Anthranilate synthase is a bacterial enzyme of tryptophan biosynthesis. The site considered here consisted largely of loops, with exposed hydrophobic side chains and backbone groups bordered by charged residues.

The target sequence was: MKRVVLLDNQDSFTHNLAEAIRRAGAGVHVLRNSAPADVVIARAEADQGVLVLSPGPGRPESAGCLFDVVRRAKGRIGTLGICLGHQAILAEAGAPIVSAGEIVHGRASVIEHDGQGPFTGLQTPLRVGRYHSLAAHVVPTGYVVHARVGSIVMAVSHAAAKQIGLQFHPESILTPEGDRILRRAIEVLS

The binder, a 64-residue miniprotein, began as: QEDEEYRRREFRWELEDEVEEVLKLTNSSRVRRVARRYQRMLKRDLSYRQLREMYEKLRKIYYQ

Predicted starting complex, target first:
């Protein structure tokens, strides 16, 4: 059984995300971002697991141990960032995290994707649920962009860093293919 | 306690938004009927467990 350590960044959807990861076939252990980064890293290493970084309020640089966890896991532990976690991955790598141009609160968007990484075997376009006011519009060297909405980077991966980021919420009702996207992402990062 | 209440309140608002968006997107009269019922129920003070059950039920019928 694949193992996931879910870093909870005070996310209102943490239970739904944990359930979605379980439906994708992985065991889940939840740690809050108030825990020290070394505890999170040690647990993920002990489980030989994938690290999932939850959504959450505020900016990625201010979310407890989140930034330190991203830095320490990079290239060592497969890491999936969702919304805030996606932003943390890109911010750590030097991308500006700025206004999305609007506040998106519980809306579906249609994305066209490249059929790679977390989208392997899925049709395009897909509908995805979004809850964010911040986004990346550019990515640092080495990151592959798999989907956008306008200028907003919606999905990325970096093979050497062992990272996947999703700006949208695969655990949302508004993301019908979310369980498959999570399963693909966890498989790629395992 | 305050963390749990914060999470419950935020989840309620988010579920309210998702129900509203489902109503805009669905072509199913069954889904619409259930989503409208949930929209009315969400005006009440529901427990986190009740909200989660509502989420899972709506998710299942919307994906059919």
């Amino acid at each position: 059984m694949k193992r996931v350590v879910l870093l909870d960044n005070q996310d209102s959807f943490t239970h739904n995300l944990a359930e979605a990861i379980r439906r994708a076939g992985a065991g889940v252990h939840v740690l809050r971002n108030s825990a020290p980064a070394d505890v999170v890293i040690a647990r993920a290493e002990a489980d030989q697991g994938v690290l999932v970084l939850s959504p959450g309020p505020g900016r990625p640089e201010s979310a407890g141990c989140l930034f330190d966890v991203v830095r320490r896991a990079k290239g060592r532990i497969g890491t999936l960032g969702i919304c805030l976690g996606h932003q943390a991955i890109l911010a750590e790598a030097g991308a500006p995290i700025v206004s999305a141009g609007e506040i998106v609160h519980g809306r579906a968007s249609v994305i066209e994707h490249d059929g790679q990484g977390p989208f392997t075997g899925l049709q395009t376009p897909l509908r995805v649920g979004r809850y964010h006011s911040l986004a990346a519009h550019v990515v640092p060297t080495g990151y592959v962009v798999h989907a956008r909405v306008g200028s907003i980077v919606m999905a990325v991966s970096h093979a050497a860093a062992k990272q996947i980021g999703l700006q949208f919420h695969p655990e949302s009702i508004l993301t019908p293919e979310g369980d498959r996207i999570l399963r693909r992402a966890i498989e790629v990062l395992s | 306690q305050e963390d749990e209440e914060y999470r419950r309140r935020e989840f309620r608002w988010e579920l309210e938004d998702e129900v509203e968006e489902v109503l805009k997107l669905t072509n199913s009269s069954r889904v619409r009927r259930v989503a409208r019922r949930y929209q009315r129920m969400l005006k009440r003070d529901l427990s986190y467990r009740q909200l989660r059950e509502m989420y899972e039920k709506l998710r299942k019928i919307y994906y059919q």

Its first helix lay across target Phe13, Tyr131 and Leu174, while its third gathered several side chains around target Ile173. All structures and outcomes described here were computed predictions, not laboratory measurements. Each mutant was made from, and compared with, the best binder up to that point, called the working design.

## Mutant 1: Glu18 and Arg59

With aspartate in place of Glu18 and tryptophan in place of Arg59, binding was expected to decrease sharply. Glu18 had hydrogen-bonded to target Tyr131, Ser172 and the Ile173 backbone, and Arg59 had formed a salt bridge with target Asp179. The mutant could not be placed reliably. A shorter acid may have fallen short of its partners, but the two substitutions were not separated.

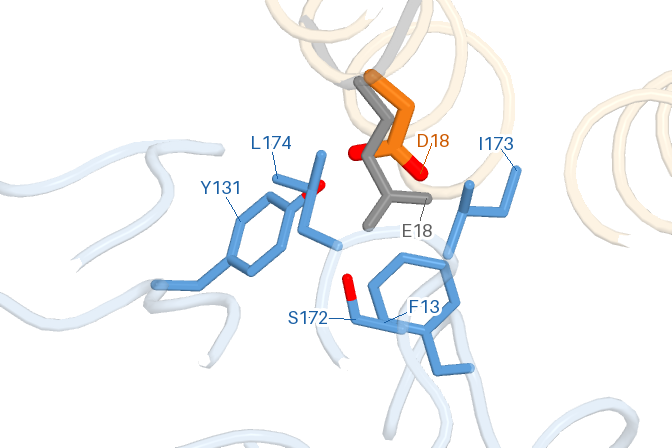
Aspartate (orange) in place of Glu18 (gray) is overlaid on the earlier pose, beside target Tyr131, Ser172 and Ile173 (blue). Here and below, any dashes link polar atoms that lie close in one sampled model; the description keeps to bonds found in a majority of the models.

## Mutant 2: Tyr55

Arginine in place of Tyr55 amounted to a large downgrade in predicted binding. The tyrosine had rested against target Asn16 and Ile173 and hydrogen-bonded to the Glu171 backbone. No dependable complex emerged with arginine, suggesting that a flexible, charged chain was a poor replacement for a ring on this partly nonpolar surface.

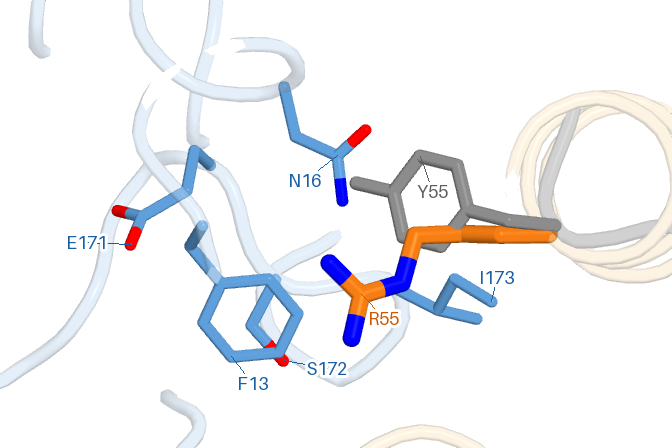
Arginine in place of Tyr55 is overlaid on the earlier pose, near target Asn16, Glu171 and Ile173.

## Mutant 3: Phe11 and Glu18

With leucine in place of Phe11 and arginine in place of Glu18, the modelled grip loosened greatly. Phe11 had packed against target Phe13 and Asn16, and leucine offered less surface. Arginine put a long hydrogen-bond donor where glutamate had supplied acceptors. Either change could have accounted for the lack of a reliable pose.

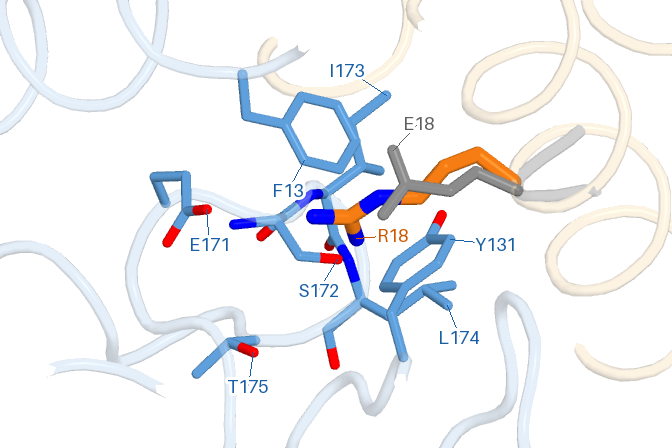
Arginine in place of Glu18 is superimposed on the earlier pose, among target Tyr131, Ser172 and Leu174.

## Mutant 4: Tyr63

Histidine in place of Tyr63 sent predicted binding far above that of the working design. Tyrosine had hydrogen-bonded to the target backbone at Ser172, Ile173 and Thr175. Histidine kept only the bond to Ile173, along with the packing against Ile173 and Pro176. The contacts alone did not explain the gain, though the smaller ring may have fitted this loop more comfortably. His63 was carried forward.

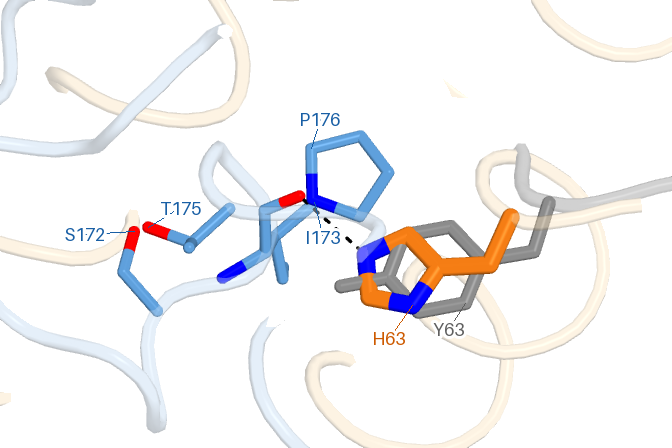
Histidine in place of Tyr63 is shown with target Ser172, Ile173, Thr175 and Pro176.

## Mutant 5: Glu10 and Glu18

For valine in place of Glu10 and tyrosine in place of Glu18, binding was expected to fall steeply. Glu10 had only grazed target Ser12, whereas Glu18 had lain against Phe13, Tyr131 and Leu174 while making its hydrogen bonds. A bulky ring in that confined space seemed the likelier cause, although the mutant's placement was too uncertain to show it.

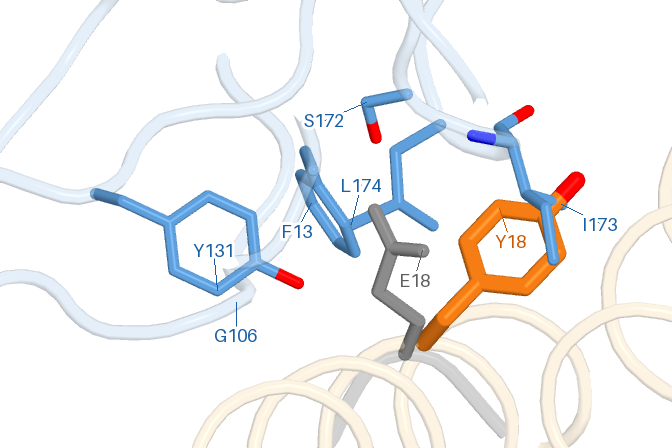
Tyrosine in place of Glu18 is overlaid on the earlier pose, among target Phe13, Tyr131 and Leu174.

## Mutant 6: Leu15 and Leu25

The mutant with tyrosine in place of Leu15 and valine in place of Leu25 was predicted to perform far worse than the working design. Leu15 had scarcely reached target Ile173; tyrosine met Phe13 and hydrogen-bonded to Asn16. The shorter valine largely withdrew from target Arg127. Although other contacts formed, binder Phe11 lost target Phe13, binder Asp3 lost its salt bridge to target Arg32, and binder Arg7 lost its bond to the target Asp11 backbone. The new ring may have disturbed the seating of the first helix.

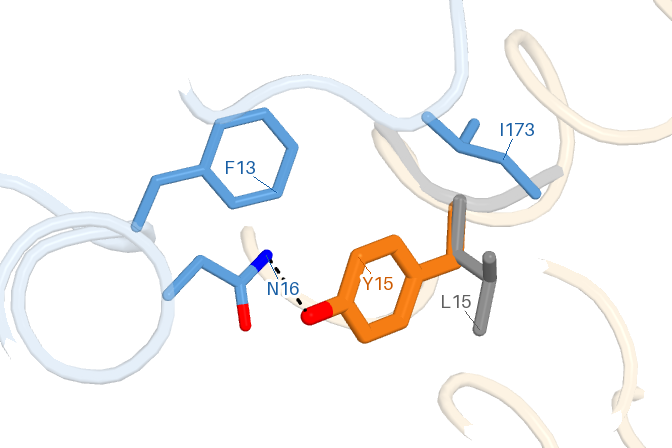
Tyrosine in place of Leu15 is shown with target Phe13, Asn16 and Ile173.

## Mutant 7: Glu21 and Val22

Once aspartate stood in place of Glu21 and alanine in place of Val22, binding was expected to decrease greatly. Glu21 had packed against target Arg107 and Leu174 and hydrogen-bonded to the Ala108 backbone, while Val22 had brushed target Ile173 and Leu174. No trustworthy pose remained. Both side chains had become shorter, so lost reach was a plausible cause.

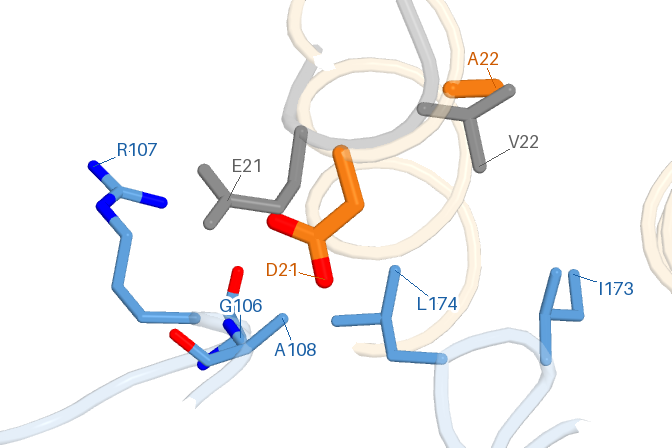
Aspartate and alanine in place of Glu21 and Val22 are overlaid on the earlier pose, near target Arg107, Ala108 and Leu174.

## Mutant 8: Trp13 and Tyr55

Arginine in place of Trp13, with tryptophan in place of Tyr55, was an upgrade to predicted binding. Position 13 gave up most of its contact with target His105. Trp55 lacked tyrosine's bond to the target Glu171 backbone but covered Ser172 as well as Asn16 and Ile173. Binder Glu18 gained packing and a backbone hydrogen bond at target Ile173, while binder Glu56 lost its salt bridge to target Arg23. The broader ring may have outweighed the losses, but neither substitution was tested alone. Both entered the working design.

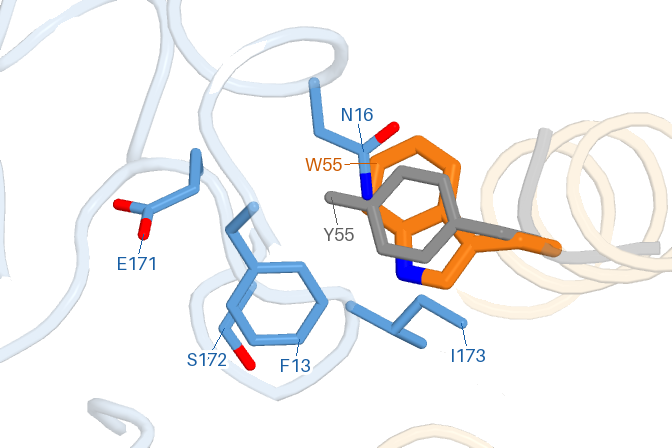
Tryptophan in place of Tyr55 is shown with target Asn16, Ser172 and Ile173.

## Mutant 9: Tyr62

With threonine in place of Tyr62, the computed grip loosened markedly. Both residues packed against target Ile173, and the mutant even added hydrogen bonds elsewhere, to target His105 and Asn16, so the contacts gave no clear explanation. A small, branched side chain may have buried the isoleucine less fully or supported the binder's helix less well.

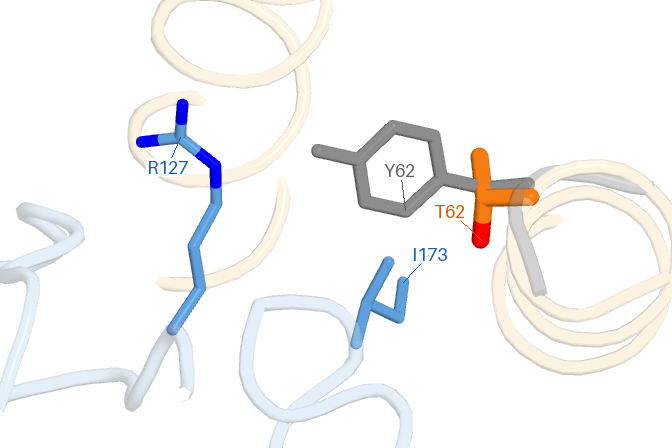
Threonine in place of Tyr62 is shown with target Arg127 and Ile173.

## Mutant 10: Glu14 and Asp17

Lysine in place of Glu14 and alanine in place of Asp17 moved predicted binding up. Lys14 preserved the contacts with target Ser12, Phe13 and Tyr131 and added a salt bridge to Asp11. Ala17 still rested against target His105, as aspartate had. Placing a positive charge near a target acid offered a reasonable explanation, though alanine could also have contributed. Both substitutions were kept.

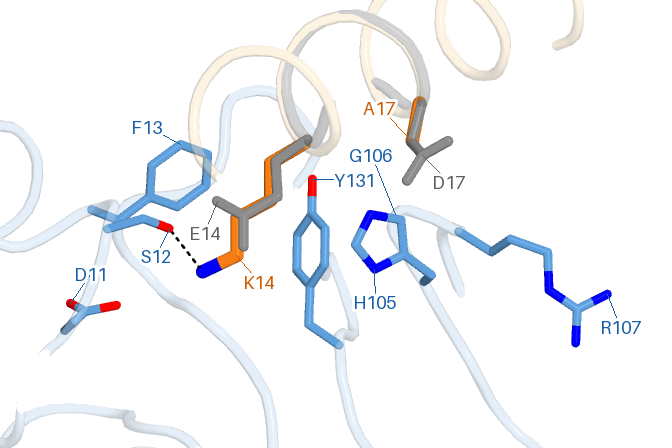
Lysine and alanine in place of Glu14 and Asp17 are shown with target Asp11, Ser12, His105 and Tyr131.

## Mutant 11: Arg59 and His63

For valine in place of Arg59 and tyrosine in place of His63, binding was expected to fall heavily. Arg59 had packed against target Ile173 and Arg23, despite sharing the latter's charge, and valine probably lacked that reach. The mutant had no reliable pose. Since tyrosine had already fared much worse than histidine at position 63, valine's share of the loss was unknown.

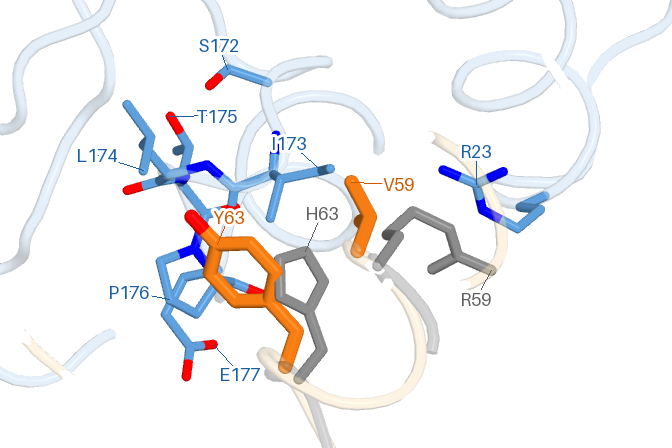
Valine and tyrosine in place of Arg59 and His63 are overlaid on the earlier pose, near target Arg23, Ile173 and Pro176.

## Mutant 12: Glu18

The mutant with leucine in place of Glu18 performed far worse than the working design in the prediction, and could not be positioned with confidence. Leucine offered nonpolar surface but could not reproduce glutamate's hydrogen bonds to target Tyr131, Ser172 and the Ile173 backbone. Together with the aspartate, arginine and tyrosine mutants, this single substitution suggested that the site required a carboxylate at glutamate's length.

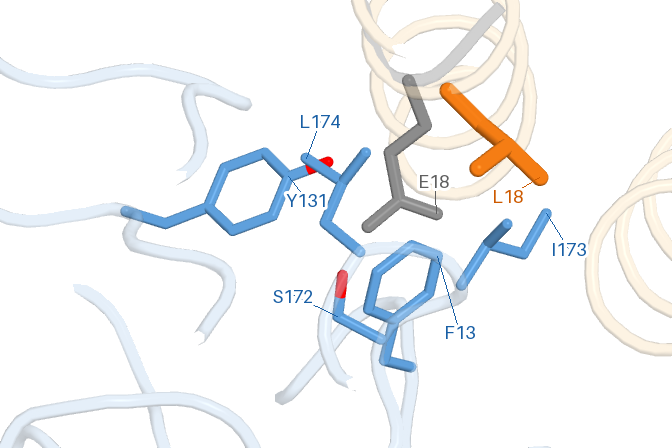
Leucine in place of Glu18 is superimposed on the earlier pose, beside target Tyr131, Ser172 and Ile173.

## Mutant 13: Phe11 and Trp55

With leucine in place of Phe11 and tyrosine in place of Trp55, binding was expected to decrease sharply. Leu11 kept target Phe13 but lost Asn16. Tyr55 lost the packing against target Ser172 and hydrogen-bonded to the Glu171 and Ile173 backbone, while binder Glu56 regained its salt bridge. These polar gains apparently did not compensate for reduced packing, which extended to binder Arg7, Ala17 and Glu18.

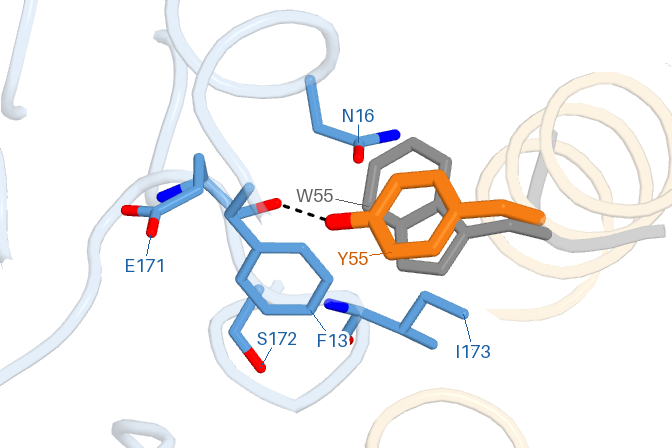
Tyrosine in place of Trp55 is shown with target Glu171, Ser172 and Ile173.

## Mutant 14: Arg7 and Trp55

Lysine in place of Arg7, with tyrosine in place of Trp55, was a downgrade to predicted binding. Arg7 had formed a salt bridge with target Asp8, packed against Gln10 and Ser12, and bonded to the Asp11 backbone. Lysine retained only the proximity to the like-charged target Arg32, suggesting that charge alone could not replace the guanidinium group. Tyr55 again traded packing on target Ser172 for a bond to Glu171 and may have shared in the loss.

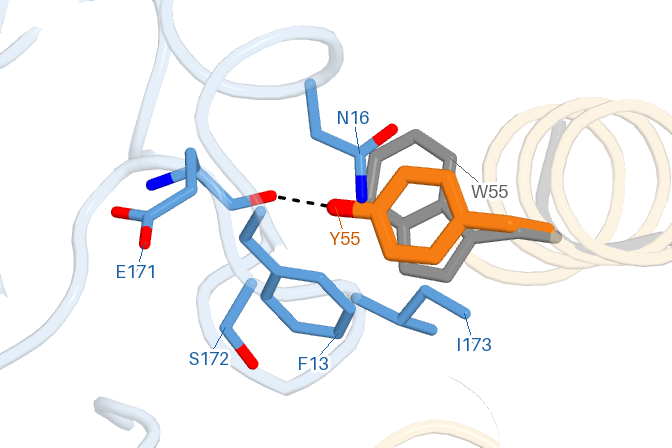
Tyrosine in place of Trp55 is shown with target Phe13, Asn16 and Glu171.

## Mutant 15: Phe11 and Leu25

With tyrosine in place of Phe11 and glutamate in place of Leu25, the modelled grip loosened greatly. Phe11 had lain against target Phe13 and Asn16, and Leu25 against target Arg127. Glutamate might in principle have paired with that arginine, but no credible complex formed. Added polarity may have been costly at either position.

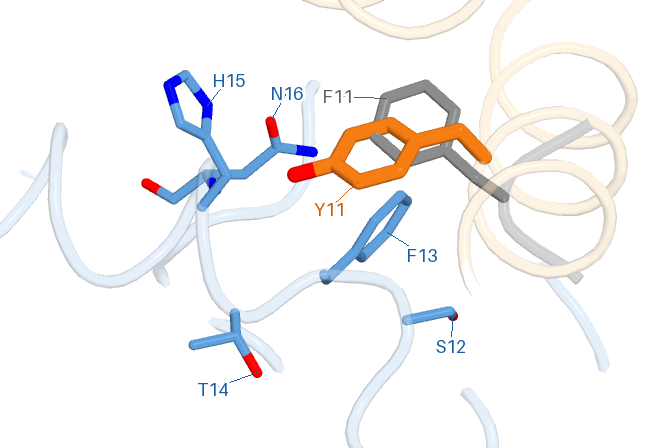
Tyrosine in place of Phe11 is overlaid on the earlier pose, near target Phe13, His15 and Asn16.

## The design and its site

The best design was mutant 10, which carried Arg13, Lys14, Ala17, Trp55 and His63 and was predicted to bind far better than the starting binder.

Its sequence was: QEDEEYRRREFRRKLEAEVEEVLKLTNSSRVRRVARRYQRMLKRDLSYRQLREMWEKLRKIYHQ

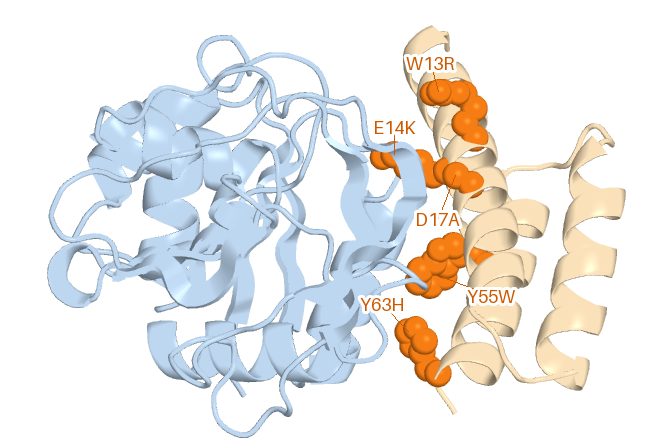
The whole complex is shown with the target pale blue, the binder pale orange and the substituted side chains as orange spheres.

On the binder's first helix, the predictions favored glutamate at position 18, hydrogen-bonded to target Tyr131, Ser172 and Ile173. Paired substitutions gave less direct support to Arg7 and Lys14 facing target Asp8 and Asp11, to nonpolar Phe11 and Leu25, and to the full reach of Glu21. On the third helix, they favored rings around target Ile173: an aromatic residue at 55, probably best tryptophan, tyrosine at 62 and histidine at 63.

They argued against replacing Glu18, putting arginine at 55, shrinking Tyr62 and, less certainly, enlarging Leu15. Added hydrogen bonds were a poor guide by themselves, and the predictions favored side chains whose size and shape preserved the packing around target Phe13 and Ile173.